Side-chain substitutions in a minibinder against a cellobiose-specific IIA component

The target was the cellobiose-specific IIA component of the phosphotransferase system (PTS) from Bacillota.

Target sequence: MKFEQEIFELISHTGEARNNIFNALNEMMENNKEKSDEFLKLANQQMIEAHNMQTKLIQKDIEEDGINVSLLMVHAQDQFMTAMSEEFLVKKMIEMYGTIHALEAKVNV

Starting binder sequence: MNKKQRRSLRRFLRAVKRFARVVKEVRDDGDGDESGEEQAERLLRALLLLLMTMSQFVFDLNH

Predicted complex (target, then binder):
Amino acid sequence: MKFEQEIFELISHTGEARNNIFNALNEMMENNKEKSDEFLKLANQQMIEAHNMQTKLIQKDIEEDGINVSLLMVHAQDQFMTAMSEEFLVKKMIEMYGTIHALEAKVNV
Amino acid sequence: MNKKQRRSLRRFLRAVKRFARVVKEVRDDGDGDESGEEQAERLLRALLLLLMTMSQFVFDLNH
């Protein structure tokens, strides 16, 4: 299969990013902000690596006779788009949790 | 927009044009030189590139 290694790396980086994204949310919900921030940094690094692999695949499509459509490539693209959405939403959820937590502190007077 | 965002936008817009061209060619195949399976493959390849470049542009907007 053409570009199989690059496709597997895209899937791998995306999967690690998704795991770190949800770990960041879980830590924030347990009030472990420092650990949450660490997981967010790891997730961001993995998303950048996945993005770099996707760039390489696009460049190879231009230079070669195109990327072969395969279930593996479709799966890789689906996972990457899902991870982007999850990263965005989890960051918003972490922001909302911080706001809720701050408001709860004010009410407990 | 920054340079990275403009570059990924241009790649996305080219993929849109490529997809539109492939769709038109499939619709206008009056002589039937290409099989339905070959037409589907061309459409799927163009669609995949479109989705990849779209996701790159969205990534660059958020990073």

All structures and binding changes here were computed by modelling the interface, and none was measured.

1. Following M52I/F59N, the binder was predicted to bind more weakly than the parent sequence, meaning the best design so far, which was replaced only when a variant improved on it. Both positions lay on the binder's second helix, where M52 had nestled among target L57, I58, I67, M73 and Q77, and F59 had covered target M47, I48, H51 and M84. The variant could not be placed reliably. Either a branched isoleucine or a polar asparagine may have fitted these largely hydrophobic patches poorly.

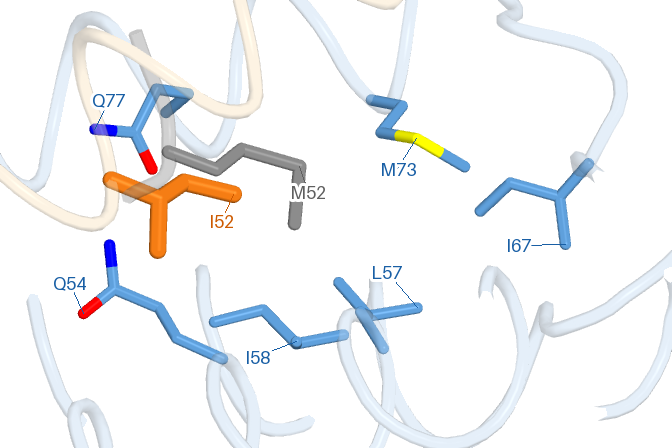
Binder M52I, with the old side chain in gray, the new one in orange, and target residues including L57, I58 and M73 in blue. In every panel, a dashed line is a polar contact in that particular model; a bond that most other predictions lack is treated as absent in the text.

2. Predicted binding after R11Y/F59K was greatly reduced. Binder R11, on the first helix, had only grazed target T55 and Q59, whereas binder F59 had been well packed. No dependable binding geometry emerged. Putting a charged lysine against methionine and isoleucine was a plausible cause, although the tyrosine's effect could not be separated.

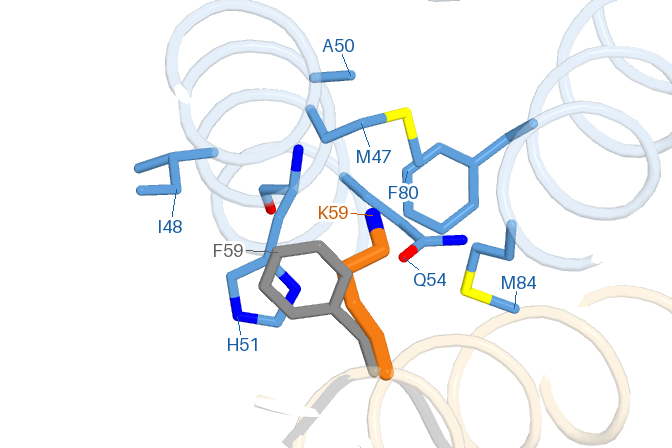
Binder F59K, laid onto the earlier design's pose, with target M47, I48, H51, F80 and M84.

3. Variant L44I matched the parent sequence in predicted affinity and was not kept. Leucine and isoleucine at this second-helix position both rested on target V69, and binder L48 gained a contact with target Q77. The site appeared indifferent to where the side chain branched.

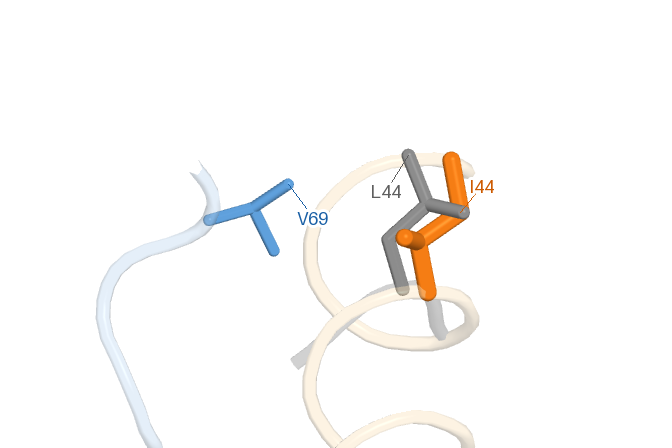
Binder L44I beside target V69.

4. E41G/D60Q yielded a binder expected to grip the target about as firmly as the parent sequence, which stayed in place. Binder position 41 made no lasting target contact as either glutamate or glycine. At binder position 60, glutamine preserved aspartate's hydrogen bond to target H51, suggesting that this interaction did not require a negative charge.

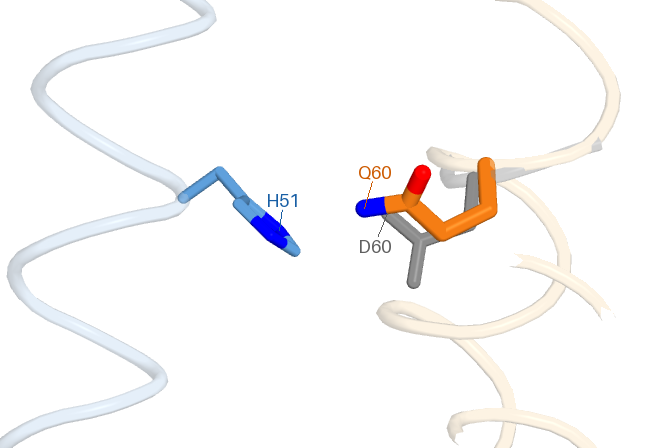
Binder D60Q beside target H51.

5. When Q56N was modelled, the complex was greatly stabilized, and the variant became the parent sequence. On the binder's second helix, Q56 had lain against target H51, Q54 and I58 while hydrogen bonding to T55. Asparagine formed hydrogen bonds to target H51, Q54 and T55 and still touched I58. The backbone of binder M52 also gained a bond to target Q54, and binder T53 met target I58, though some packing elsewhere was lost. The shorter amide probably let the helix settle better against this polar patch.

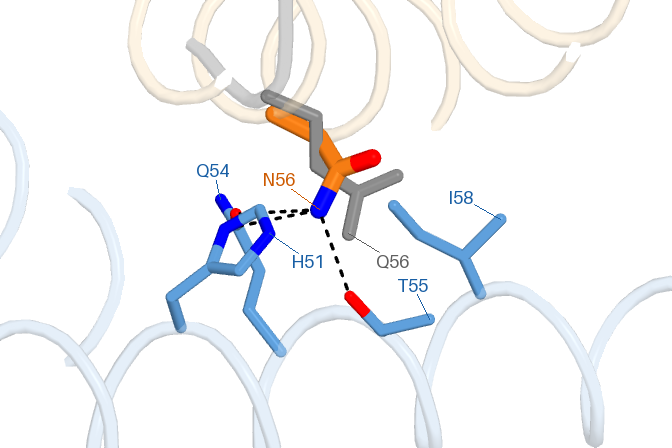
Binder Q56N with target H51, Q54, T55 and I58.

6. Following M52Y, the binder was predicted to bind far more weakly. Methionine had fitted among target L57, I58, I67, M73 and Q77, but the tyrosine variant had no reliable placement. A rigid ring with a polar hydroxyl probably could not follow the contours of a pocket that had accepted a slender, flexible chain.

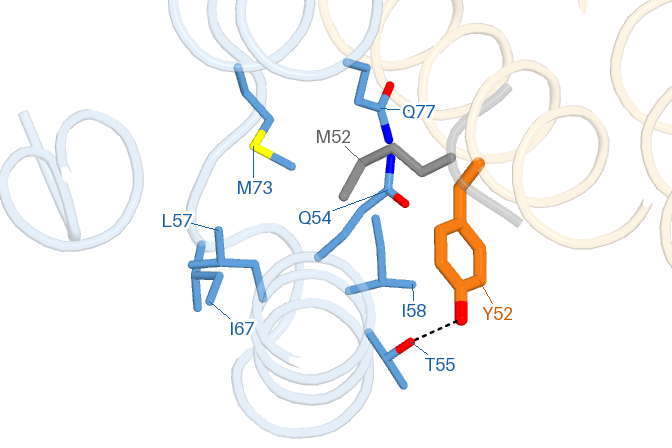
Binder M52Y with target L57, I58, I67, M73 and Q77.

7. Computed binding after L44E/L51M was reduced. Binder E44 still touched target V69, and binder M51 retained the backbone hydrogen bond to target Q77. The losses appeared next door, where binder R45 left target V69 and binder M52 left target Q77. A charge beside valine or a small shift of the helix might have been responsible, but neither substitution was tested alone.

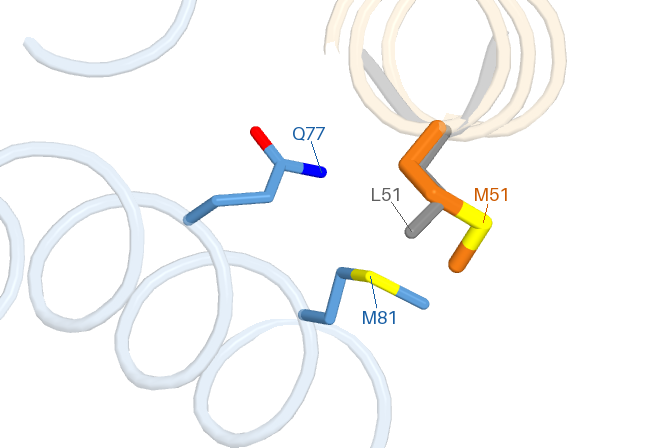
Binder L51M with target Q77 and M81.

8. Variant R11W/R45H had higher predicted affinity than the parent sequence, and both substitutions were carried forward. Where binder R11 had merely brushed the surface, tryptophan lay across target T55, I58, Q59 and I62. On the binder's second helix, R45 had hydrogen bonded to target N68 and touched V69, whereas histidine bonded to and rested against target D61. Both the broad indole surface and the new polar pairing could have contributed.

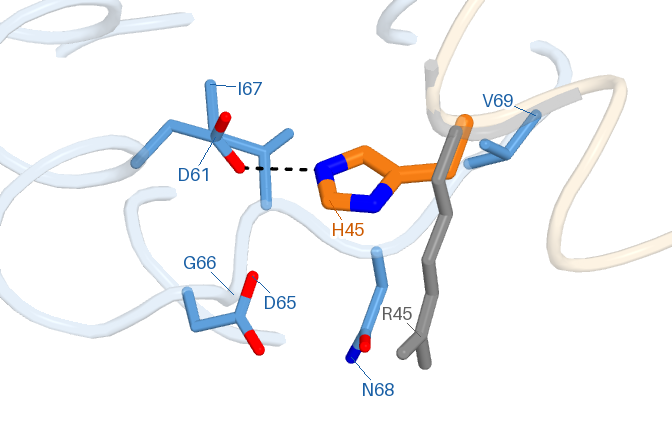
Binder R45H with target D61, I67, N68 and V69.

9. W11R/T53N yielded a binder predicted to hold the target far less firmly. Arginine gave up the tryptophan's packing against target T55, I58, Q59 and I62, and asparagine scarcely reached target I58, which threonine had contacted. The salt bridge from binder R18 to target D61 also disappeared. New contacts along the second helix did not compensate, suggesting that covering the area around target I58 mattered, whichever substitution cost more.

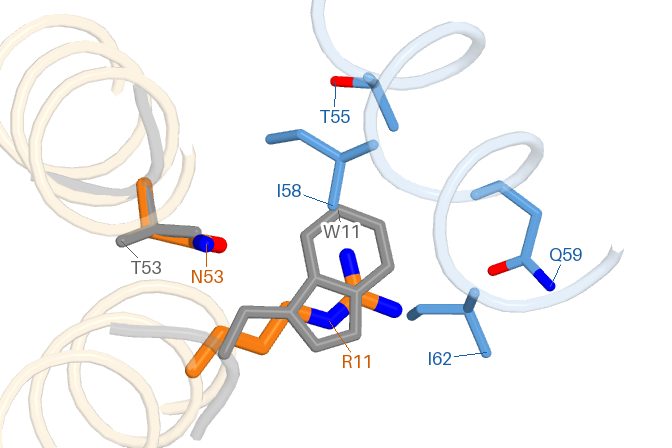
Binder W11R/T53N with target T55, I58, Q59 and I62.

10. When V58E/F59V was modelled, the complex was destabilized. Valine at binder position 59 still met target H51, F80 and M84 but fell short of M47 and I48. Glutamate at binder position 58 kept the contact with target M84, while binder H63 lost its hydrogen bond to target E87. Reduced hydrophobic coverage, a charge beside methionine, or both could have explained the decline.

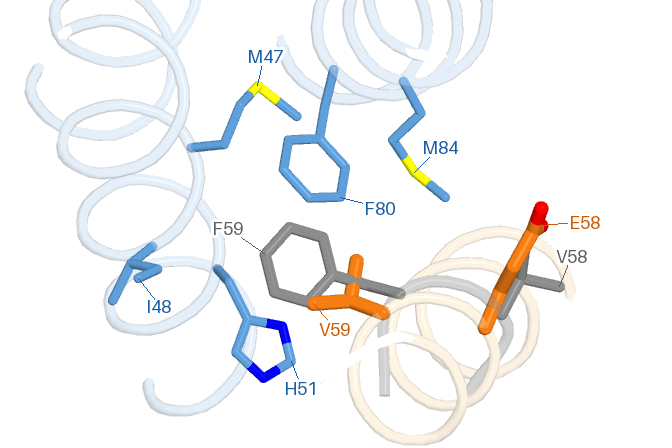
Binder V58E/F59V with target M47, I48, H51, F80 and M84.

11. Following L44A, the binder was expected to bind about as strongly as before, and the parent sequence was retained. Even alanine reached target V69, so a large side chain seemed unnecessary here. Binder H45 and L49 stopped packing against target D61, and binder H63 lost its bond to target E87, without an evident net cost.

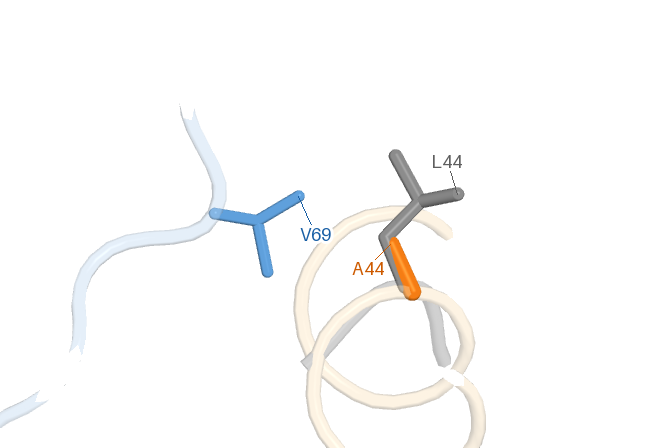
Binder L44A beside target V69.

12. Predicted binding after N56Q was greatly reduced, mirroring trial 5. This time glutamine hydrogen bonded to target H51, Q54 and T55, just as asparagine had, and added packing against H51. Binder L48 lost its contact with target Q77, but other contacts formed, so the contacts alone did not explain the large drop. The extra methylene may have made the same bonds possible only with strain.

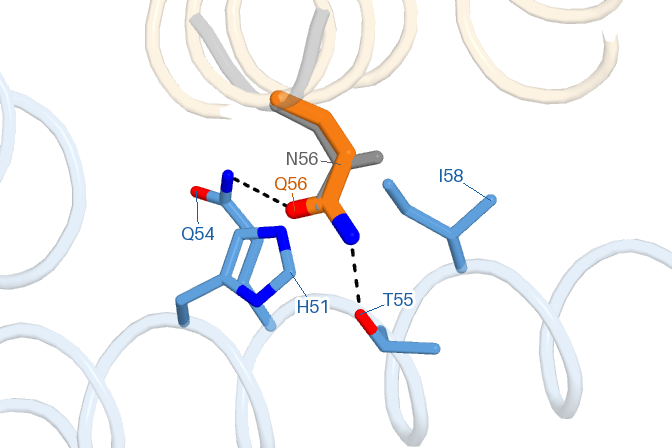
Binder N56Q with target H51, Q54, T55 and I58.

13. Variant S55F had lower predicted affinity than the parent sequence. Binder S55, on the second helix, had hydrogen bonded to target Q54 and Q77. Phenylalanine exchanged those bonds for packing against target Q77, F80, M81 and M84. The bonds from the binder L51 backbone to target Q77 and from binder N56 to target Q54 were lost as well. The added hydrophobic contact apparently did not repay the disruption of this polar network.

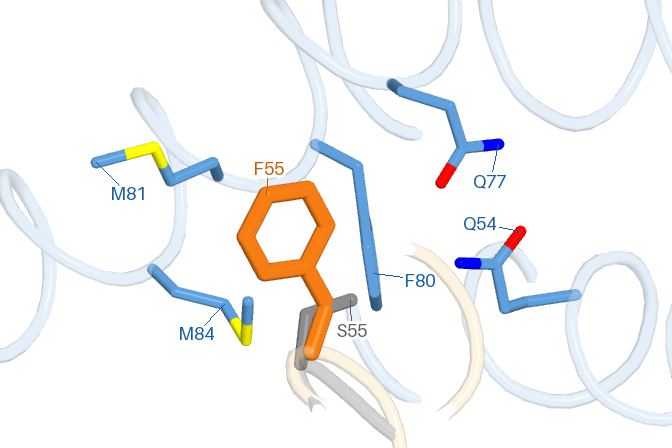
Binder S55F with target Q54, Q77, F80, M81 and M84.

14. R18L/L49P yielded a binder expected to grip the target much less firmly. Binder R18, on the first helix, had formed a salt bridge with target D61, and binder L49 had leaned on the same residue. The variant's position on the target was uncertain. Leucine could not supply the charge, and proline, lacking a backbone amide hydrogen, probably disturbed the second helix. Their separate costs remained unknown.

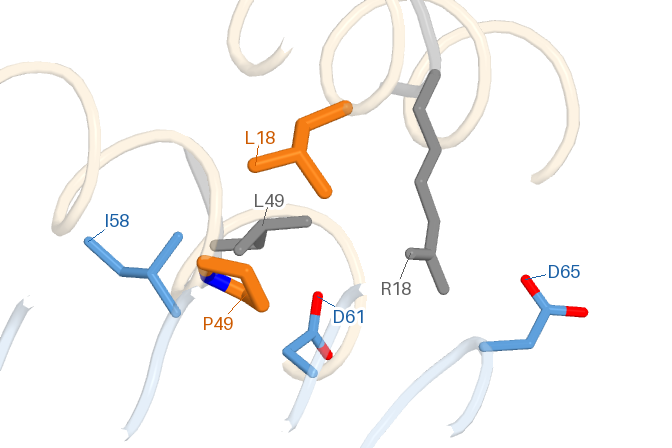
Binder R18L/L49P with target I58, D61 and D65.

15. When L49E/N56E was modelled, the complex was strongly destabilized. Binder E49 brought a negative charge close to target D61, and the salt bridge from binder R18 to that aspartate vanished. Binder E56 kept the hydrogen bonds to target H51, Q54 and T55, but had the length of the glutamine disfavored in trial 12. Charge repulsion and excess length were both plausible causes.

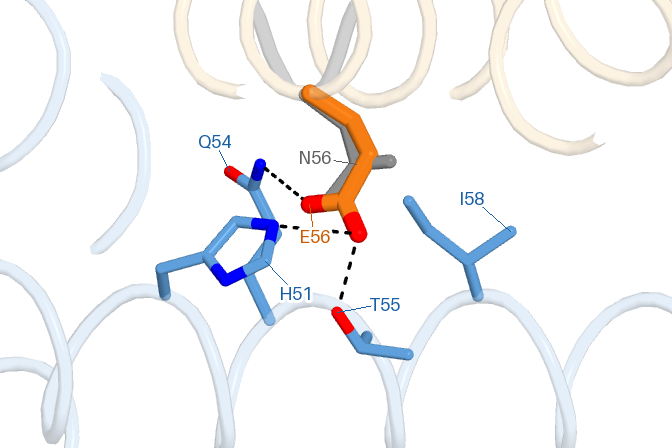
Binder N56E with target H51, Q54, T55 and I58.

16. Following L48P, the binder was predicted to bind much more weakly. Leucine had contacted target V69, M73 and Q77, while proline touched I67, V69 and M73. One helical turn away, binder H45 lost both its hydrogen bond and its packing with target D61. Since hydrophobic contact persisted, distortion of the second helix seemed the likelier explanation.

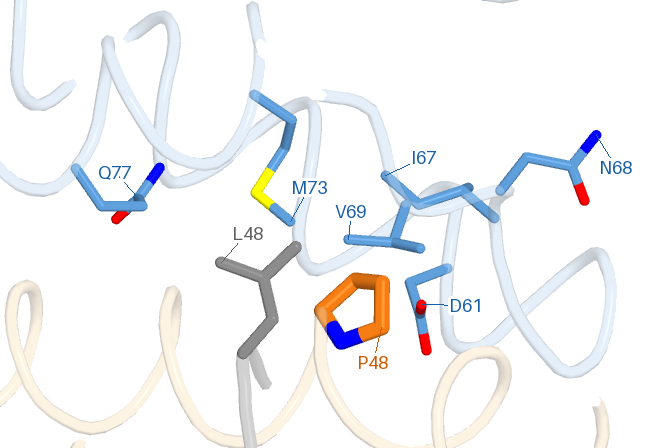
Binder L48P with target D61, I67, V69, M73 and Q77.

17. Computed binding after L44A/S55A was reduced. Binder A44 still touched target V69, and L44A alone had been neutral in the same parent sequence, which pointed to S55A. Binder A55 met target F80 and M81 but could not make serine's hydrogen bonds to Q54 and Q77, and the binder L51 backbone also lost its bond to target Q77. With both a small and a large nonpolar replacement disfavored, the hydroxyl appeared to be what mattered.

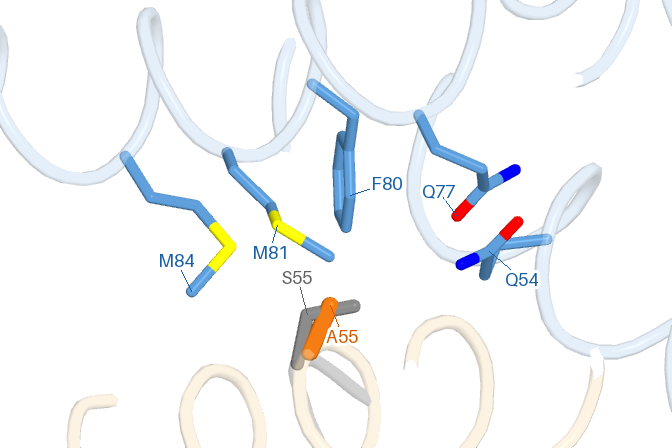
Binder S55A with target Q54, Q77, F80 and M81.

18. Variant M52F fell far below the parent sequence in predicted affinity. The ring retained most of methionine's partners, losing target I67 and adding L10 and Q54, while binder L48 parted from target Q77. These contacts did not account for so large a loss. Together with M52Y, the result suggested that the pocket accommodated aromatic bulk poorly, with or without a hydroxyl.

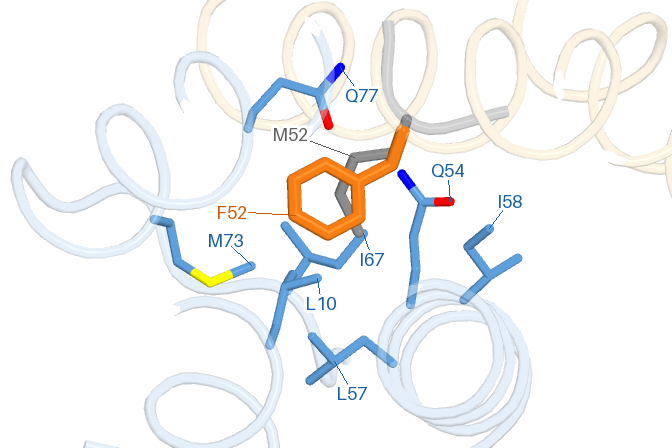
Binder M52F with target L10, Q54, L57, I58, I67, M73 and Q77.

19. L49M/H63R yielded a binder predicted to grip the target more firmly, and both substitutions were kept. Binder L49 had rested only on target D61, whereas methionine also reached I58 and I67. At the binder's C terminus, arginine replaced histidine's hydrogen bond to target E87 with a salt bridge and bonded to target N44, although it approached the like charge of target K91. Binder H45 gained a hydrogen bond to the backbone of target I67. Longer reach at either substituted position could have produced the gain.

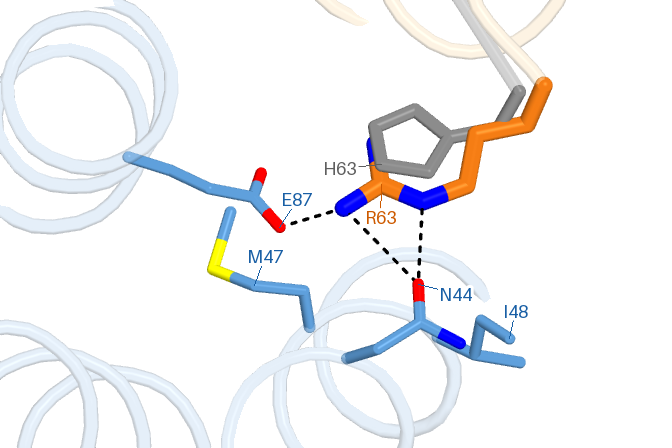
Binder H63R with target N44, M47, I48 and E87.

The best design overall carried R11W/R45H/L49M/Q56N/H63R. It was predicted to bind far better than the starting binder, and its interface was modelled with confidence.

Final binder sequence: MNKKQRRSLRWFLRAVKRFARVVKEVRDDGDGDESGEEQAERLLHALLMLLMTMSNFVFDLNR

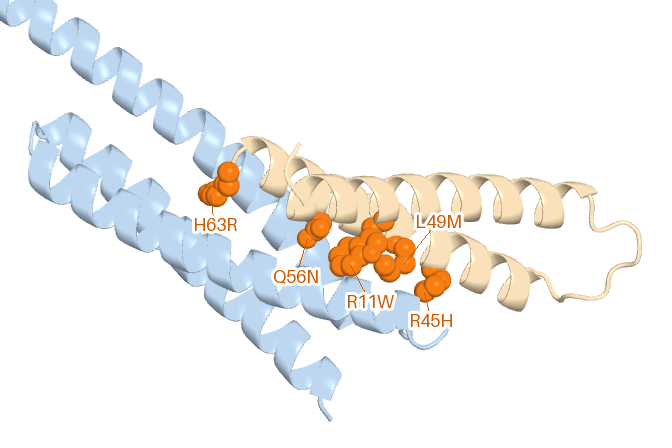
The final complex, with the target in pale blue, the binder in pale orange, and the side chains that differ from the start as orange spheres.

The predictions favored an interface carried by the binder's second helix, with short polar side chains between hydrophobic anchors. The clearest preferences were for asparagine at binder position 56, bonding to target H51, Q54 and T55, and serine at binder position 55, bonding to target Q54 and Q77. On one side, flexible binder M52 suited the pocket around target L57, I58 and M73, with binder L48 alongside. On the other, binder F59 covered target M47, I48, H51 and F80, though it was only ever replaced together with another residue.

Around this core, the favored binder residues arrived in pairs, W11 with H45 and M49 with R63. They supplied hydrophobic cover near target I58 and polar partners for target D61 and E87, while binder R18 kept its salt bridge to target D61. Binder position 44 tolerated isoleucine or alanine, and position 60 appeared to accept a neutral amide. In the binder, the predictions disfavored aromatic rings at 52, longer side chains at 56, loss of the hydroxyl at 55 and proline within the second helix. On the evidence of paired substitutions, they also argued against small or polar residues at 59 and a negative charge facing target D61.